We start with a 74-residue minibinder, modelled with its second and third helices lying against phosphoribosylaminoimidazole carboxylase from Treponema denticola. Every structure and binding effect here was predicted by computer, and none was measured at the bench.

The target sequence: MRPLVIILMGSSSDMGHAEKIASELKTFGIEYAIRIGSAHKTAEHVVSMLKEYEALDRPKLYITIAGRSNALSGFVDGFVKGATIACPPPSDSFAGADIYSSLRMPSGISPALVLEPKNAALLAARIFSLYDKEIADSVKSYMESNAQKIIEDDSKLKR

The starting binder: MSIREKLRKNREIIKEIIARLPEDKRRIADFLFRDAEFYLQNDFFSEQLRDAVGGLKRLLLKNGFEEEVKRLFS

Modelled complex:
Amino acid sequence: MRPLVIILMGSSSDMGHAEKIASELKTFGIEYAIRIGSAHKTAEHVVSMLKEYEALDRPKLYITIAGRSNALSGFVDGFVKGATIACPPPSDSFAGADIYSSLRMPSGISPALVLEPKNAALLAARIFSLYDKEIADSVKSYMESNAQKIIEDDSKLKR
Amino acid sequence: MSIREKLRKNREIIKEIIARLPEDKRRIADFLFRDAEFYLQNDFFSEQLRDAVGGLKRLLLKNGFEEEVKRLFS
């Protein structure tokens, strides 16, 4: 079954952040859905959609986007069997409060944290590459291309 | 009495009220309360605590526990 990434944002104002993640997932050939839900304001709505996705017979991974309290990643991670990656948007002038809500978790709750949207998509691709050959090949190609770019850039400075 | 003090004092009563919810609502309330108890341990999480308690209160109010919410959180 082909993998699916669910990008869940706490507000539609984070659509641009979600689209950056989705665009990068597309380059790895990974299907995605973009959804909206707040862990504490619309908890029943979030749980309902998570149950629907969890019923799908597909490998699944959740990427959460929530600023301010940023409780969404821990909430989602507690309801799903697959991995959860927190990818919060840039916060106000002090991002520390938001990022710590993604780092300090209750026992049994283990979302990863990746701040850059492209890197959140890369982590998802790396996880799926453990058992999906096509995604593994795309990750390998991505890494080789990056390495070659650096070598080429260095060679332009050696004269 | 602060929300932190109310949660600490009333932990067992809150758990008893949550246990009276229908199963699907009870699981949600359990997660919200677990989050609240985790955030309670450190003042750094004051916004997260407020949000989790707010979510729990709203869920209880929607499910017929208005008097309990008033008793526990007023």
């Amino acid at each position: 079954m082909r993998p699916l990434v669910i990008i869940l944002m706490g507000s539609s104002s984070d659509m641009g952040h979600a689209e950056k993640i989705a665009s990068e997932l597309k380059t790895f050939g990974i299907e995605y859905a973009i959804r909206i839900g707040s862990a504490h304001k619309t908890a029943e709505h979030v749980v309902s959609m998570l149950k629907e996705y969890e019923a799908l017979d597909r490998p699944k991974l959740y990427i959460t986007i929530a600023g301010r309290s940023n409780a969404l990643s821990g909430f989602v991670d507690g309801f799903v069997k697959g991995a959860t990656i927190a990818c919060p948007p840039p916060s106000d002038s002090f991002a520390g409060a938001d990022i710590y809500s993604s780092l300090r978790m209750p026992s049994g709750i283990s979302p990863a944290l990746v701040l850059e949207p492209k890197n959140a998509a890369l982590l998802a691709a790396r996880i799926f590459s453990l058992y999906d050959k096509e995604i593994a090949d795309s990750v390998k190609s991505y890494m080789e291309s990056n390495a070659q770019k650096i070598i080429e850039d260095d060679s332009k400075l050696k004269r | 009495m602060s929300i932190r003090e109310k949660l600490r004092k009333n932990r067992e009563i809150i758990k008893e009220i949550i246990a009276r919810l229908p199963e699907d609502k009870r699981r949600i309330a359990d997660f919200l309360f677990r989050d609240a108890e985790f955030y309670l341990q450190n003042d750094f999480f004051s916004e997260q605590l407020r949000d989790a308690v707010g979510g729990l209160k709203r869920l209880l109010l929607k499910n017929g526990f208005e008097e309990e919410v008033k008793r526990l959180f007023s």

From the binder's helix 2, Ile28 and Phe31 covered a hydrophobic patch around target Val47 and Phe79, Lys25 formed a salt bridge with target Glu44, and Phe38 lay across target Arg104, Met105 and Pro106. The following loop brought Phe44 and Phe45 to the interface, and helix 3 set Gln48 against target Ser69 and Ser101. Both helices converged on target His40, which was hydrogen-bonded to binder Asp35 and, through its backbone, to binder Arg58.

## Round 1: Position 31

Mutating the binder's phenylalanine 31 to isoleucine, in helix 2, left predicted affinity about the same. The ring had rested on target Gly78 and Phe79, while the branched replacement met Phe75 and Phe79. This patch apparently accepted either hydrophobic shape, and the starting design remained the running best.

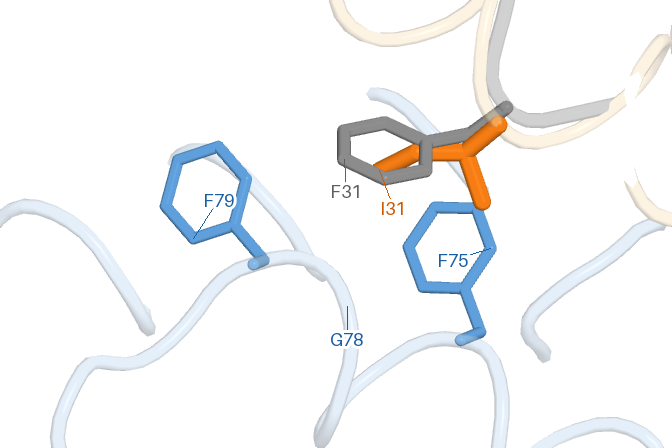
Phenylalanine 31 (gray) to isoleucine (orange), with target Phe75, Gly78 and Phe79 in blue. Here and below, any dashes link polar atoms that lie close in one sampled model; a bond that most other predictions lack is treated as absent in the text.

## Round 2: Position 55

In helix 3, glycine 55 to serine scored level with the running best and was set aside. Glycine had only grazed target His40; serine settled against it and hydrogen-bonded to its backbone. Why no benefit? A hydroxyl gives up bonds to water as it enters an interface, so the exchange may have been roughly even.

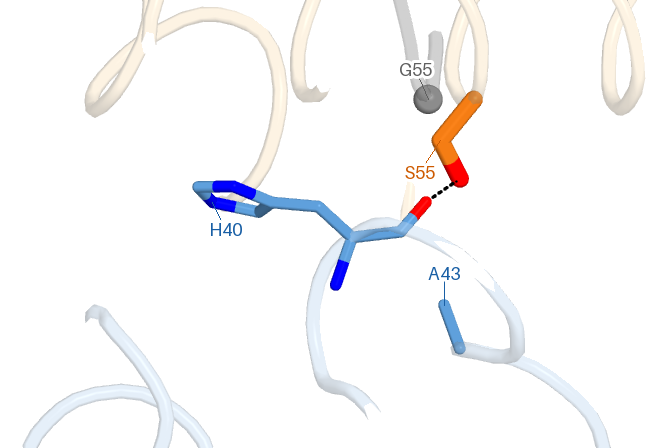
Glycine 55 to serine, with target His40 and Ala43.

## Round 3: Position 45

Phenylalanine 45 to serine, in the binder's loop, was predicted to improve binding slightly and became the running best. The ring had leaned on target Arg104, whereas serine made no lasting contact. Elsewhere, binder Ile28 reached target Phe75, binder Phe38 reached target Ser101, and binder Gln48 reached target Phe94. Perhaps a smaller loop residue let the helices settle a little differently.

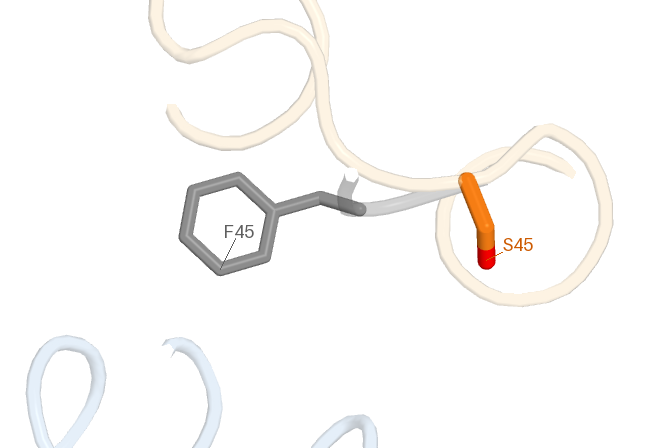
Phenylalanine 45 to serine, with the old binder overlaid on the new pose and no target residue near enough to draw.

## Round 4: Position 38

With Ser45 in place, phenylalanine 38 to glutamine made no appreciable difference to predicted binding. This helix 2 ring had been touching target Ser101 and Arg104. Glutamine stayed against Arg104 and hydrogen-bonded to its backbone, and binder Asn42 also bonded to that arginine. The polar gains may have offset lost packing, and Phe38 stayed.

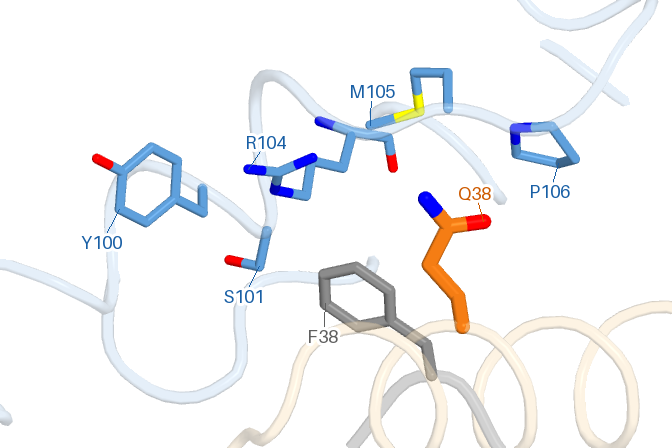
Phenylalanine 38 to glutamine, with target Ser101, Arg104, Met105 and Pro106.

## Round 5: Position 62

Predicted affinity held steady for lysine 62 to tyrosine, in helix 3, so the lysine was retained. Its salt bridge with target Glu44 gave way to a glancing contact from the tyrosine. That suggests the bridge contributed little, as is common for charge pairs exposed to water.

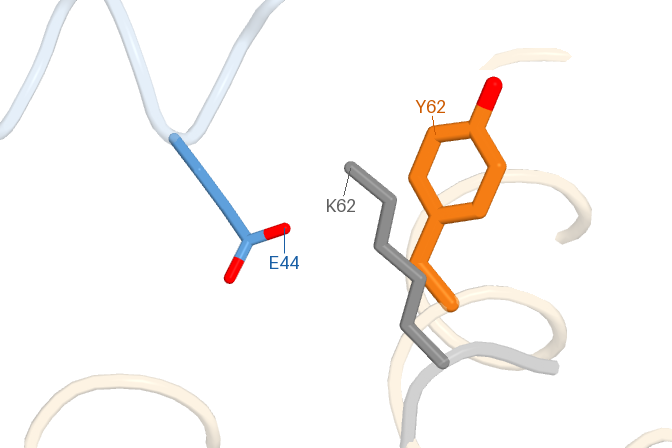
Lysine 62 to tyrosine, with target Glu44.

## Round 6: Position 48

Glutamine 48 to tyrosine, early in helix 3, scored alongside the running best and was not adopted. Glutamine had contacted target Ser69 and Phe94. Tyrosine kept both, reached target Arg68 and hydrogen-bonded to its backbone. There was evidently room for a ring, but the extra contacts brought no predicted advantage.

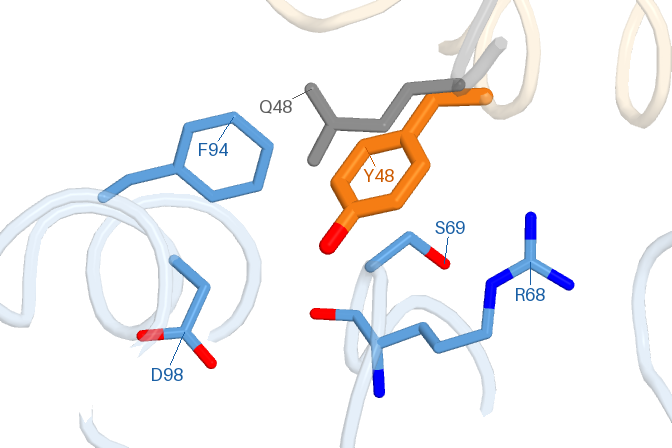
Glutamine 48 to tyrosine, with target Arg68, Ser69, Phe94 and Asp98.

## Round 7: Position 39

Tyrosine 39 to phenylalanine, in helix 2, was predicted neither to improve nor to impair binding. Removing the hydroxyl removed a hydrogen bond to the backbone of target Ser69, while the ring still lay against target His40 and Ser69. The bond therefore looked dispensable, though with nothing gained, Tyr39 stayed.

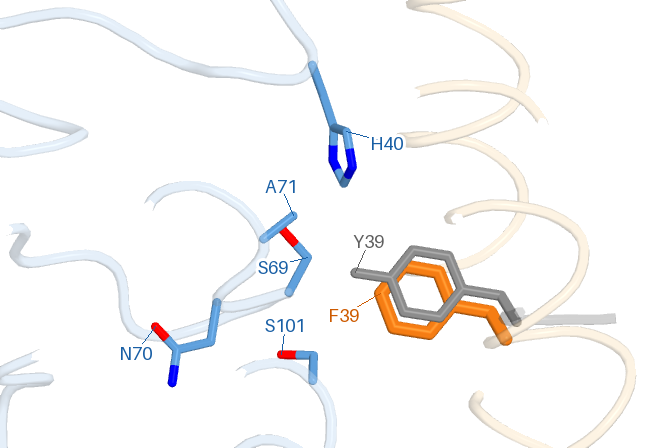
Tyrosine 39 to phenylalanine, with target His40, Ser69, Asn70 and Ala71.

## Round 8: Position 27

At the other end of helix 2, arginine 27 to valine left predicted affinity essentially unchanged and was not carried forward. Arginine had rested on target Phe79 and hydrogen-bonded to the backbone of target Gly78. Valine preserved only the Phe79 contact, so a small nonpolar surface may have been enough here.

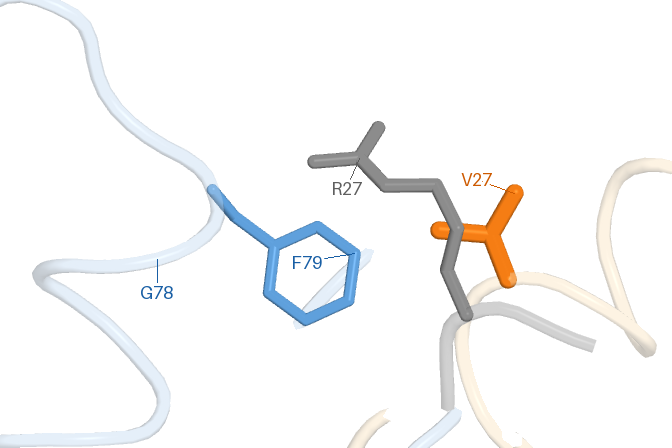
Arginine 27 to valine, with target Gly78 and Phe79.

## Round 9: Position 44

The loop mutation phenylalanine 44 to methionine scored about even with the running best. The ring had sat on target Ala97, and the more flexible methionine found target Ser101 instead. It seemed to be a trade between comparable contacts, and Phe44 was kept.

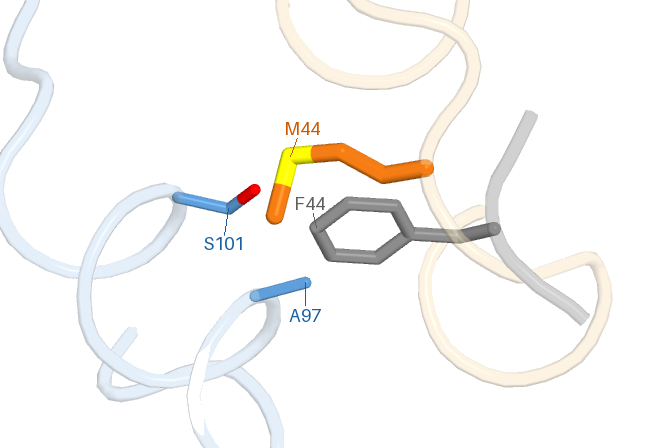
Phenylalanine 44 to methionine, with target Ala97 and Ser101.

## Round 10: Position 35

With aspartate 35 to glutamine, in helix 2, predicted affinity rose sharply, giving a new running best. Both side chains hydrogen-bonded to target His40, so the presence of that bond cannot explain the gain. Around it, binder Leu32 moved from target His40 to Phe75, and binder Phe38 exchanged target Ser101 for Met105 and Pro106.

Glutamine is longer than aspartate and uncharged. One reading is that it held the histidine without the cost of partly burying a charge, while letting the helix rest on more hydrophobic surface.

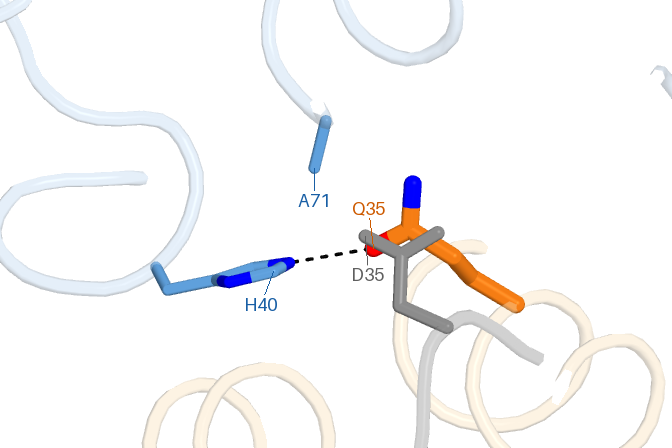
Aspartate 35 to glutamine, with target His40 and Ala71.

## Round 11: Position 52

On the design carrying Ser45 and Gln35, alanine 52 to leucine scored far below the running best and was dropped. From helix 3, alanine had only brushed target His40, and leucine did no more than brush His40 and Ala71. Meanwhile, despite some gains elsewhere, binder Phe31 came away from target Gly74, Phe75 and Ile109. The added bulk may have shifted the neighbouring helix off its hydrophobic seat.

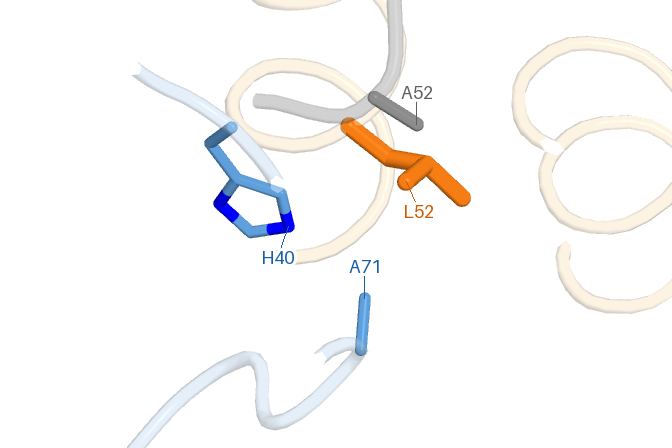
Alanine 52 to leucine, with target His40 and Ala71.

## Round 12: Position 52 again

Alanine 52 to serine was predicted to impair binding, though less severely than leucine, so alanine remained. Like alanine, serine hardly met target His40. Binder Gln48 gained a hydrogen bond to the backbone of target Ser69, while binder Asn42 lost its bond to target Arg104. Bulk alone is unlikely to account for both substitutions; together they suggest a site suited to something both small and nonpolar.

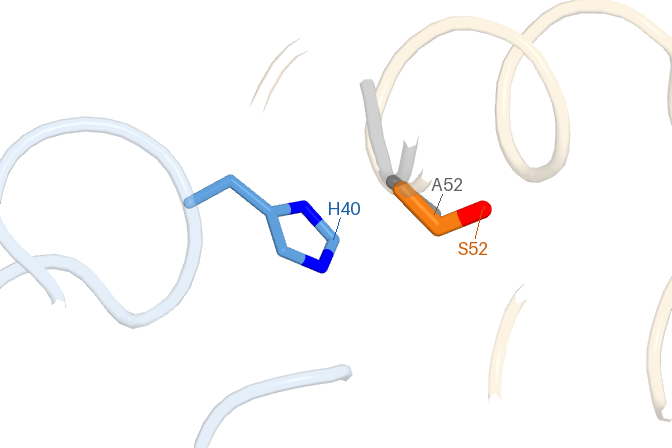
Alanine 52 to serine, with target His40.

## Round 13: Position 48 again

For glutamine 48 to serine, predicted affinity fell steeply, and the mutation was discarded. Glutamine had lain against target Ser69, but the shorter serine scarcely reached Ser69 or Phe94. In the binder's loop, Asn42 lost its hydrogen bond to target Arg104, and Phe44 lost contact with the same residue. Since tyrosine had been tolerated on an earlier design, reach may matter more here than the particular polar group.

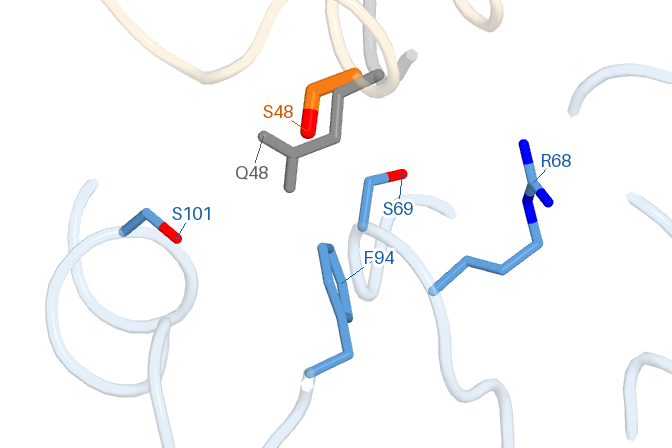
Glutamine 48 to serine, with target Arg68, Ser69, Phe94 and Ser101.

## Round 14: Position 59

Leucine 59 to valine, in helix 3, scored above the running best and replaced it. Leucine had pressed against target Glu44, whereas valine only skimmed Ala43 and Glu44, and binder Asn63 gained a hydrogen bond to that glutamate. Trimming a hydrophobic side chain beside a charged group plausibly made way for a more suitable polar partner.

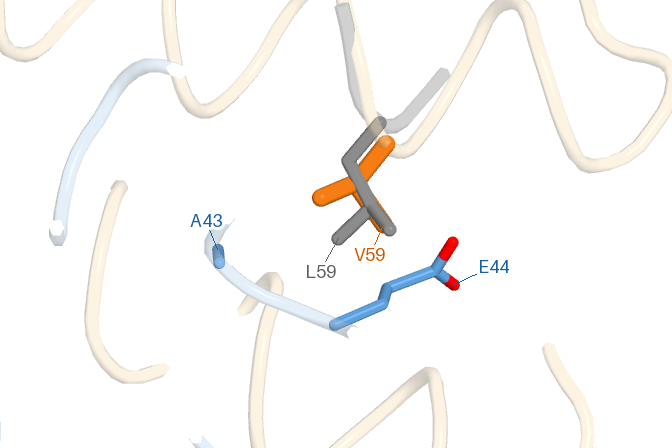
Leucine 59 to valine, with target Ala43 and Glu44.

## What this target wants

The best design overall combined phenylalanine 45 to serine, aspartate 35 to glutamine and leucine 59 to valine. Its predicted affinity was far above that of the start, although its modelled interface carried only moderate confidence.

Its sequence: MSIREKLRKNREIIKEIIARLPEDKRRIADFLFRQAEFYLQNDFSSEQLRDAVGGLKRVLLKNGFEEEVKRLFS

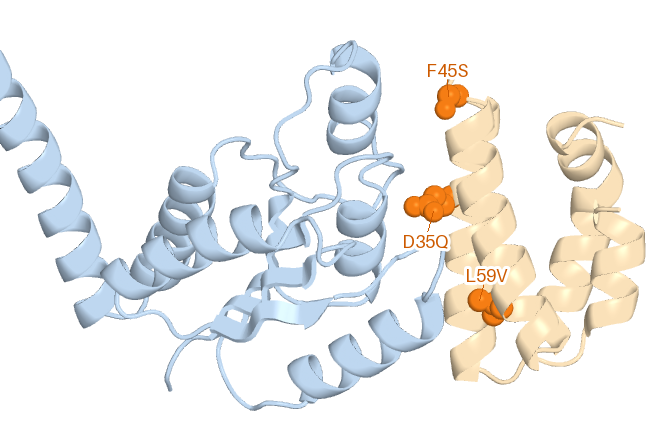
The whole final complex, with the target in pale blue, the binder in pale orange and the side chains that differ from the start as orange spheres.

So what should you take away? The predictions favored a hydrophobic face on helix 2, with binder Ile28, Phe31 and Leu32 covering the patch around target Phe75 and Phe79; isoleucine served equally at position 31. At target His40, they strongly preferred neutral glutamine to aspartate at binder position 35, with binder Asp51 and Arg58 also holding that histidine. Binder Phe38, Asn42 and Phe44 gathered around target Arg104, while a small serine was slightly preferred at position 45.

The target's charges found polar partners: binder Lys25 and Asn63 for target Glu44, and binder Glu47 and Asp51 for target Arg68, though none of these was tested by mutation. Beside Glu44, the predictions favored valine over leucine at binder position 59.

They argued against shortening binder position 48 to serine, and against adding either bulk or polarity at Ala52, however little that residue seemed to touch. And an extra hydrogen bond, taken alone, was no assurance of tighter predicted binding.